User: The target is a DUF2703 domain-containing protein from the Bacteroidota/Chlorobiota group.

Target sequence: MVRVEVQYFRGCPNSDEMIRQVKEAIKDLDGVEYNEVLIETEELARKYGFRGSPTLLINGKDFEGMPIPPLASLSCRVYIKGLPTIEQIREKISSILENK

Starting binder: GNQNELLSAYYSPEEVRRLMRRQQRKAYRKVRESGLSERDRRRIRRLIARGLFQEAYQYMRRKKEQQ

Predicted structure:
Amino acid sequence: MVRVEVQYFRGCPNSDEMIRQVKEAIKDLDGVEYNEVLIETEELARKYGFRGSPTLLINGKDFEGMPIPPLASLSCRVYIKGLPTIEQIREKISSILENK
Amino acid sequence: GNQNELLSAYYSPEEVRRLMRRQQRKAYRKVRESGLSERDRRRIRRLIARGLFQEAYQYMRRKKEQQ
């Protein structure tokens, strides 16, 4: 079972698109548990170690390798090269499923 | 990077929108100069409009390699 989680804040660009990308990537995969976590307050941001919206975690690890920030806040995240592709997301998850 | 960069990956919605607009302008220029067919350029532009830059560039690279 691979846990896939998108943490997001509605006010940020890319949040809806990340969710769409992830859902498309996993739609034909078995053994995936998918969750969306709405981070709407500074308290929740601190609780989750929020890296900014959107954040994709696979088995608790950030897809881009970004560490939990020392001072989490309710903020937006920049993807300098753009959001990960459907193919990149699917390949990572499938690799984990295959190695189990 | 500087200390502020290490302590903050955090941006306001407007800062991200501004950065995305800049990224889009660069990406649209690359498509315009790509030499690809209008069909391919149209598909790539739709990806750019959605902010899917990595998919757009991967598609562009694959199509250039086929020429």

Advisor: Every structure and binding outcome here is a computer prediction, with nothing measured.

User: Take the best design so far as the template. How does affinity compare for a candidate with tryptophan in place of the binder's Met20?

Advisor: Predicted affinity is far lower. Met20, in the first helix, rests against the target's Asn14, and with tryptophan there is no reliable binding pose. A broad, rigid ring probably cannot fit where flexible methionine does.

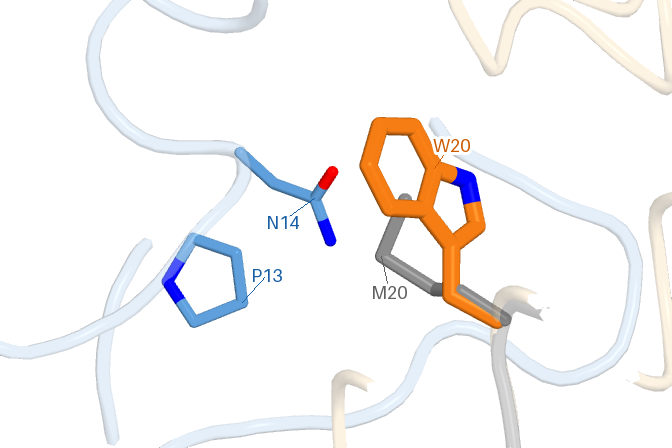
Tryptophan in place of Met20 near the target's Pro13 and Asn14, with the old side chain gray, the new one orange and target residues blue. These views use one predicted model apiece and draw its polar contacts as dashes; only those that persist from model to model count as bonds in the text.

User: Is alanine in place of Leu19 deleterious to binding?

Advisor: Yes, it is predicted to be deleterious. Leu19, also in the first helix, makes a hydrophobic contact with the target's Val78. Alanine is probably too short to reach, and the candidate finds no convincing pose.

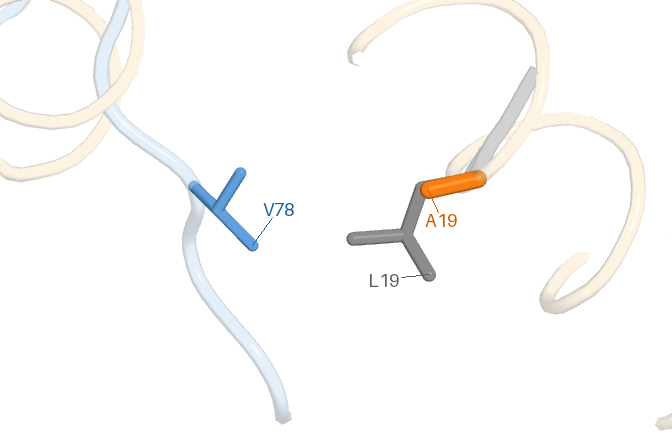
Alanine in place of Leu19, overlaid on the template's pose beside the target's Val78.

User: Is a candidate with valine in place of Ser12 predicted to bind more strongly?

Advisor: No, it appears to bind much more weakly, with no dependable pose. Ser12 only grazes the target's Cys76, so contacts explain little. It sits just before the first helix, where serine often caps the helix in a way valine cannot.

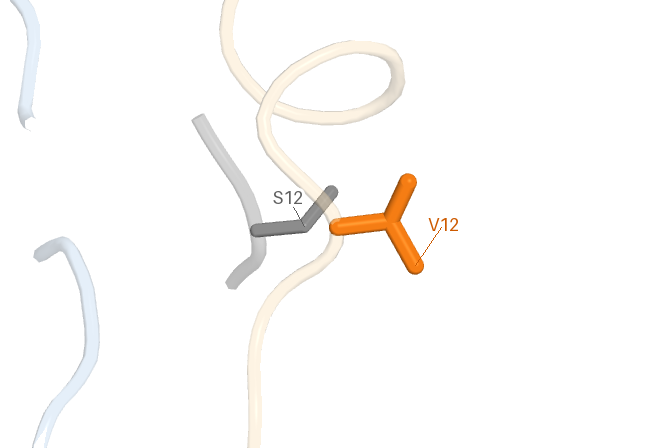
Valine in place of Ser12, overlaid on the template's pose, with no target residue close enough to draw.

User: With tyrosine in place of Leu52, is binding more or less avid?

Advisor: Far less avid, the prediction suggests. From the loop between the binder's second and third helices, Leu52 lies against Glu17 and Gln21 on a target helix. The tyrosine candidate has no settled pose, perhaps because the ring fits that space poorly.

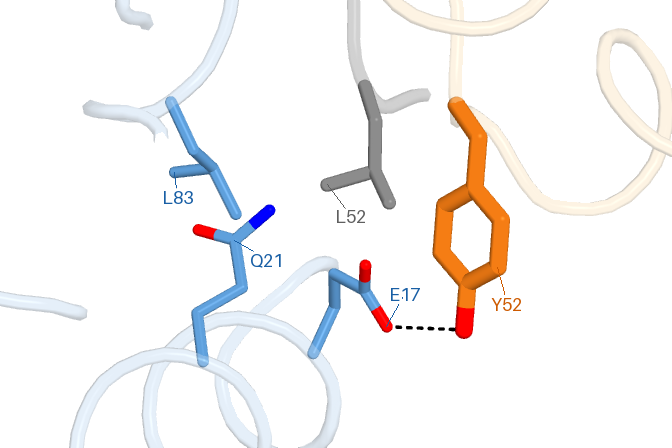
Tyrosine in place of Leu52, with the target's Glu17, Gln21 and Leu83.

User: Do valine in place of Ala9, glutamate in place of Val16 and serine in place of Glu55 together impair binding?

Advisor: Yes, predicted binding is severely impaired, and the pose becomes uncertain. In the template, Ala9 only brushes the target and Val16 meets the target's Pro13. Glu55, in the third helix, lies against the target's Thr85 and hydrogen bonds to its Gln21 and Ile86 backbone. Charging a nonpolar contact or shortening a hydrogen-bonding side chain could each hurt, but the effects cannot be separated.

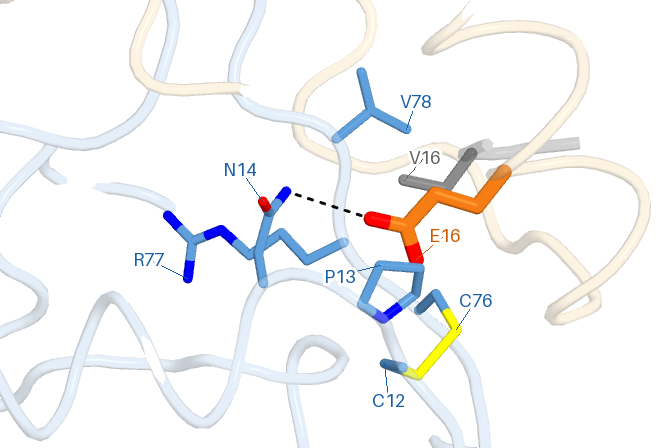
Glutamate in place of Val16, with target residues including Pro13, Cys76 and Val78.

User: Imagine only tyrosine in place of Arg50. How does affinity compare?

Advisor: Computed affinity is much lower. Arg50, in the second helix, forms a salt bridge with the target's Glu17. Uncharged tyrosine cannot keep that pairing, which may be why no clear pose emerges.

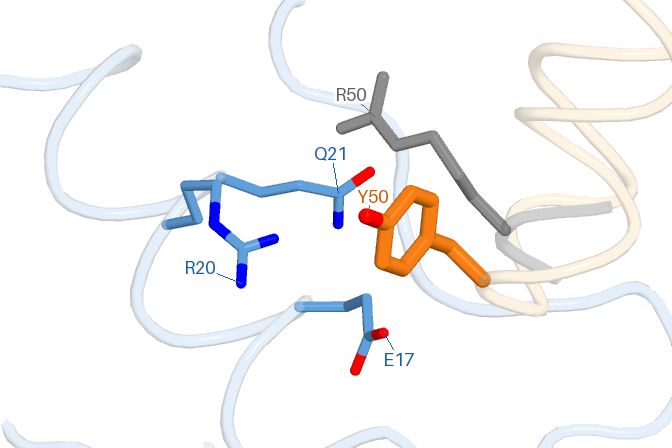
Tyrosine in place of Arg50, with the target's Glu17, Arg20 and Gln21.

User: Is it deleterious to combine tryptophan in place of Tyr10, glutamate in place of Val16 and leucine in place of Arg50?

Advisor: Yes, strongly so in the prediction, which gives no trustworthy pose. Tyr10, in the binder's opening loop, touches the target's Leu71 and hydrogen bonds to its backbone. Tryptophan changes that geometry, while glutamate puts charge beside the target's Pro13. Losing Arg50's salt bridge may be enough by itself, given the previous candidate.

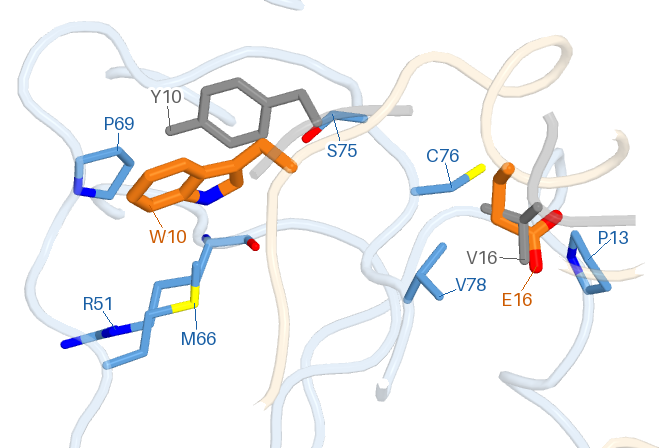
Tryptophan in place of Tyr10 and glutamate in place of Val16, with target residues including Pro13, Met66 and Cys76.

User: Does glutamate in place of the binder's Pro13 strengthen predicted binding?

Advisor: No, binding appears far weaker and the pose is unresolved. This proline begins the first helix and nestles against the target's Gly11 and Cys76. Its compact, rigid ring probably suits that uncharged patch better than a flexible acid.

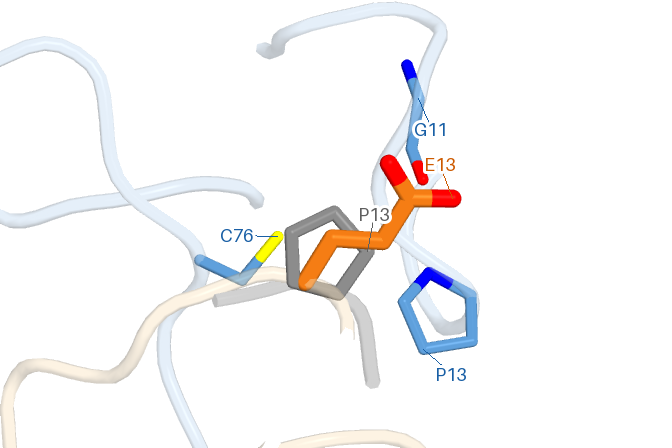
Glutamate in place of the binder's Pro13, with the target's Gly11, Pro13 and Cys76.

User: After putting arginine in place of Glu33, does the binder bind more or less avidly?

Advisor: More avidly, by prediction, so this becomes the template. Neither residue makes steady contact with the target from this spot in the first helix, and the binder's Tyr10 even loses its contacts with the target's Leu71. The contacts do not explain the gain.

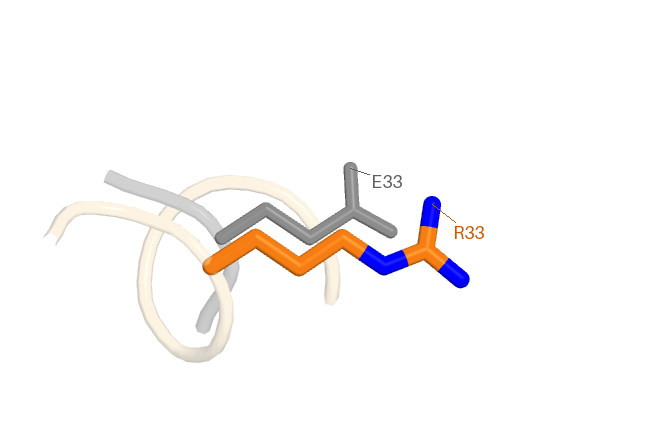
Arginine in place of Glu33, with no target residue close enough to draw.

User: Does arginine in place of Glu65 impair binding?

Advisor: No, predicted binding is left intact, and the template keeps Glu65. At the end of the third helix, neither side chain steadily touches the target. Adding positive charge is evidently no general route to improvement.

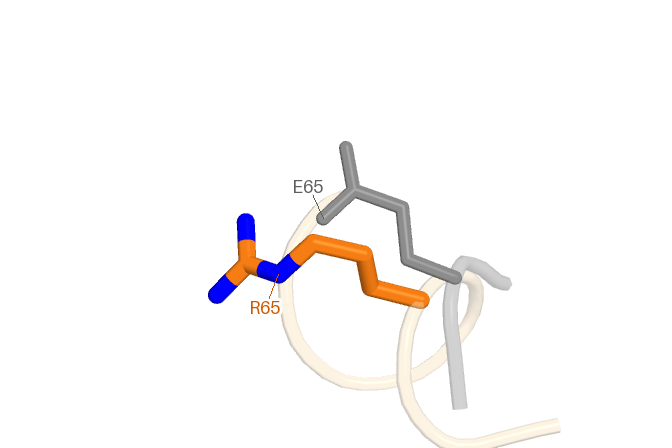
Arginine in place of Glu65, with no target residue close enough to draw.

User: Suppose the only difference is methionine in place of Gln23. What happens to affinity?

Advisor: Predicted affinity is lower. Gln23, in the first helix, hydrogen bonds to the backbone of the target's Ile80. Methionine gives up that bond and only skims the target's Tyr79, Ile80 and Gly82, apparently a poor exchange in this template.

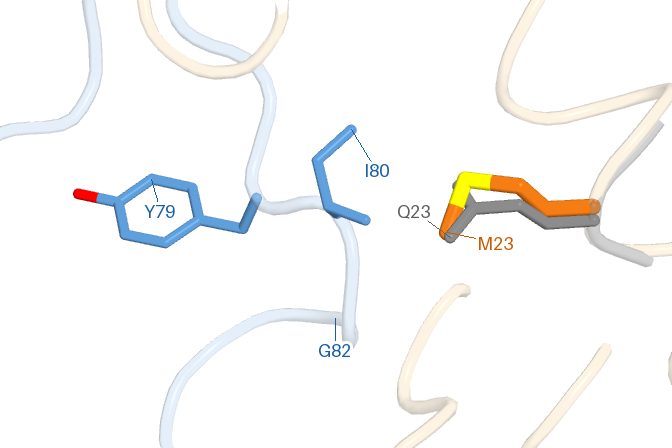
Methionine in place of Gln23, with the target's Tyr79, Ile80 and Gly82.

User: Is glutamate in place of Leu52 deleterious?

Advisor: Yes, it is predicted to be highly deleterious, leaving no firm pose. Leu52 rests on the target's Gln21 in this template, and glutamate would bring negative charge near the target's Glu17. Since tyrosine also fares badly, the site seems to favor both leucine's size and its nonpolar character.

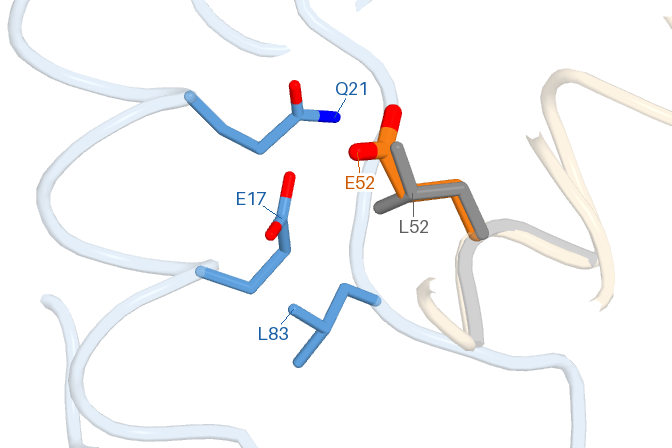
Glutamate in place of Leu52, overlaid on the template's pose with the target's Glu17, Gln21 and Leu83.

User: Is a candidate with tyrosine in place of Arg17 expected to bind more strongly?

Advisor: No, it appears to bind far more weakly, without a credible pose. Arg17, in the first helix, lies against the target's Pro13. Aromatic rings often pair well with proline, but arginine's flexible chain may fit this spot better.

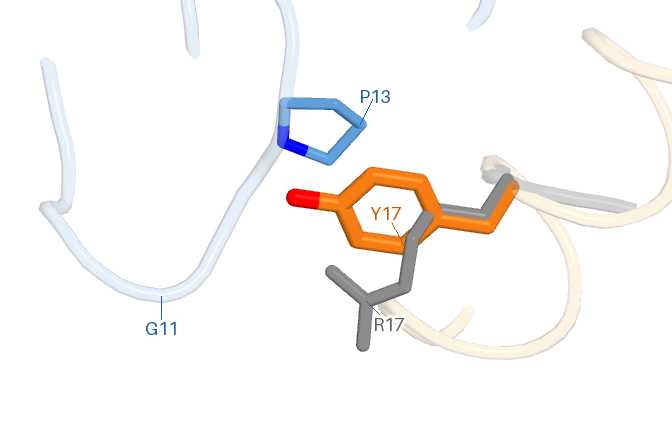
Tyrosine in place of Arg17, with the target's Gly11 and Pro13.

User: Is binding more or less avid with tyrosine in place of Ala9?

Advisor: More avid, the model suggests, and this is the new template. Alanine, in the opening loop, only brushes target residues such as Met66 and Cys76. Tyrosine reaches the target's Met66, Pro69 and Pro70, and its backbone hydrogen bonds to the target's Ser75. The ring probably covers a nonpolar surface that alanine leaves open.

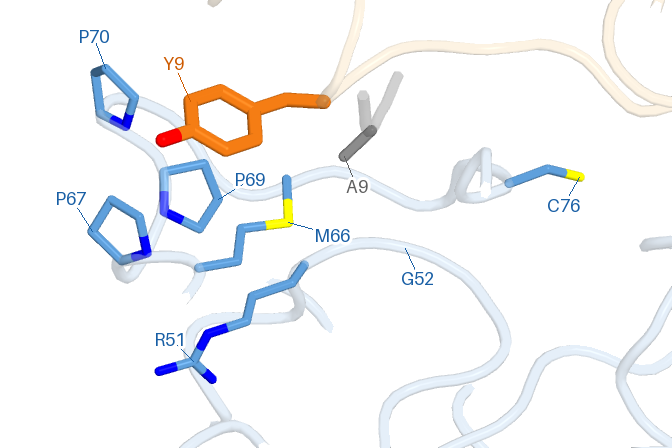
Tyrosine in place of Ala9, with target residues including Met66, Pro69 and Pro70.

User: In this template, does methionine in place of Gln23 impair binding?

Advisor: No, predicted binding is about the same, and the template stays as it is. Again the hydrogen bond to the target's Ile80 gives way to light contacts, here with its Tyr79 through Gly82. The cost of that exchange seems to depend on the rest of the binder.

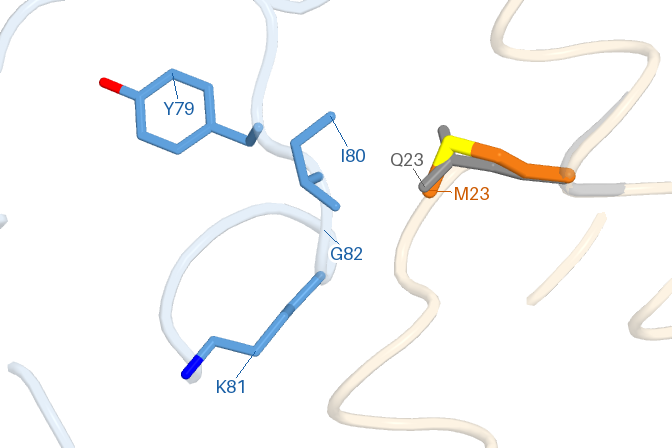
Methionine in place of Gln23, with the target's Tyr79, Ile80, Lys81 and Gly82.

User: How does affinity compare with glutamate in place of Gln54?

Advisor: Modelled affinity is far lower. From the third helix, Gln54 lies against the target's Lys81 and Gly82, hydrogen bonding to its Gly82 and Leu83 backbones and to its Gln88. Glutamate retains just a backbone-to-backbone bond with the target's Lys81, and the binder's Glu55 loses its contacts too. Glutamine's amide can donate hydrogen bonds while a carboxylate only accepts them, which likely explains the collapse.

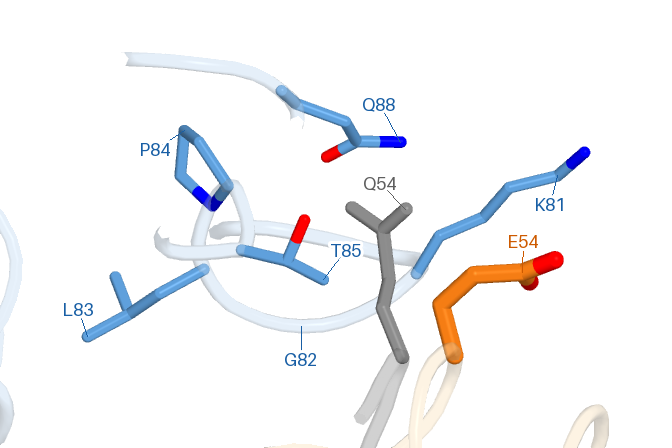
Glutamate in place of Gln54, with the target's Lys81 through Thr85 and Gln88.

User: Are glutamate in place of Ser8, leucine in place of Glu55 and lysine in place of Gln58 deleterious together?

Advisor: Yes, the predicted loss is large, and no pose is well defined. Ser8 has no steady target contact, and Gln58 only grazes the target's Thr85, Glu87 and Gln88. Leucine cannot make Glu55's side-chain hydrogen bonds, so it is the natural suspect, though it is not tested alone.

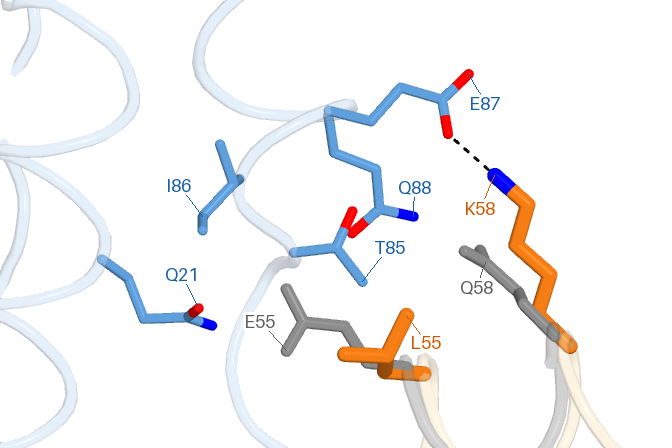
Leucine in place of Glu55 and lysine in place of Gln58, with the target's Gln21 and Thr85 through Gln88.

User: With isoleucine in place of Leu19, methionine in place of Gln23 and alanine in place of Gln58, is predicted binding stronger?

Advisor: Yes, it appears stronger, and all three replacements enter the template. Isoleucine keeps the hydrophobic contact with the target's Val78, methionine again trades a hydrogen bond for glancing contacts, and alanine drops Gln58's slight ones. Methionine alone is neutral in this background, but the contacts do not reveal which replacement or combination helps.

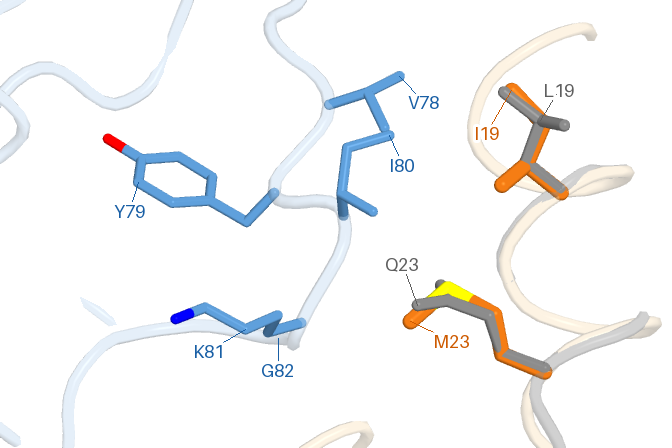
Methionine in place of Gln23 and isoleucine in place of Leu19, with the target's Val78 through Gly82.

User: Which design is best overall?

Advisor: That last candidate, which carries Tyr9, Ile19, Met23, Arg33 and Ala58. It is predicted to bind far better than the starting design, with a confidently modelled interface.

Final sequence: GNQNELLSYYYSPEEVRRIMRRMQRKAYRKVRRSGLSERDRRRIRRLIARGLFQEAYAYMRRKKEQQ

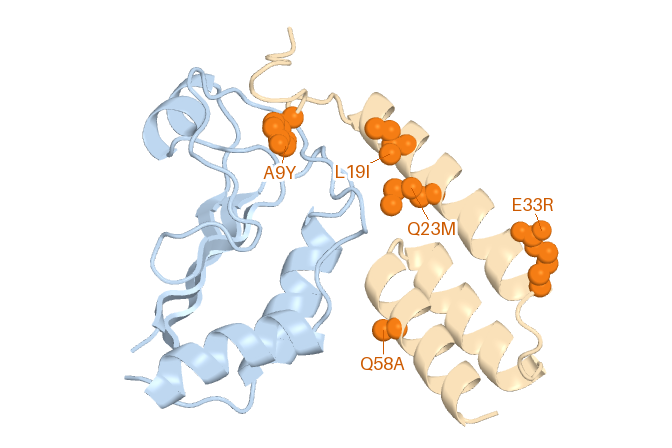
The final complex, with the target pale blue, the binder pale orange and side chains that differ from the start as orange spheres.

User: What does this target want from a binder?

Advisor: The predictions favor close nonpolar packing on its loops. The binder's Tyr9 covers the target's Met66, while Tyr10 and Tyr11 hydrogen bond to the backbones of the target's Leu71 and Cys76. The first helix supplies Pro13 and Val16 against the target's Gly11, Pro13 and Cys76, leucine or isoleucine at 19 against its Val78, and Met20 against its Asn14.

On the polar side, they favor the binder's Arg50 pairing with the target's Glu17, with Leu52 packed alongside and Phe53 on the target's Gly82. The binder's Gln54 supplies an amide for the target's Gly82, Leu83 and Gln88, and Glu55 bonds to the target's Gln21 and Ile86, although replacements at 55 are tested only in combinations.

They disfavor large rings at binder positions 17, 20, 50 and 52, acids at 13, 52 and 54, alanine at 19 and valine at 12. Added bulk looks most useful at position 9, where a small residue leaves nonpolar target surface within reach.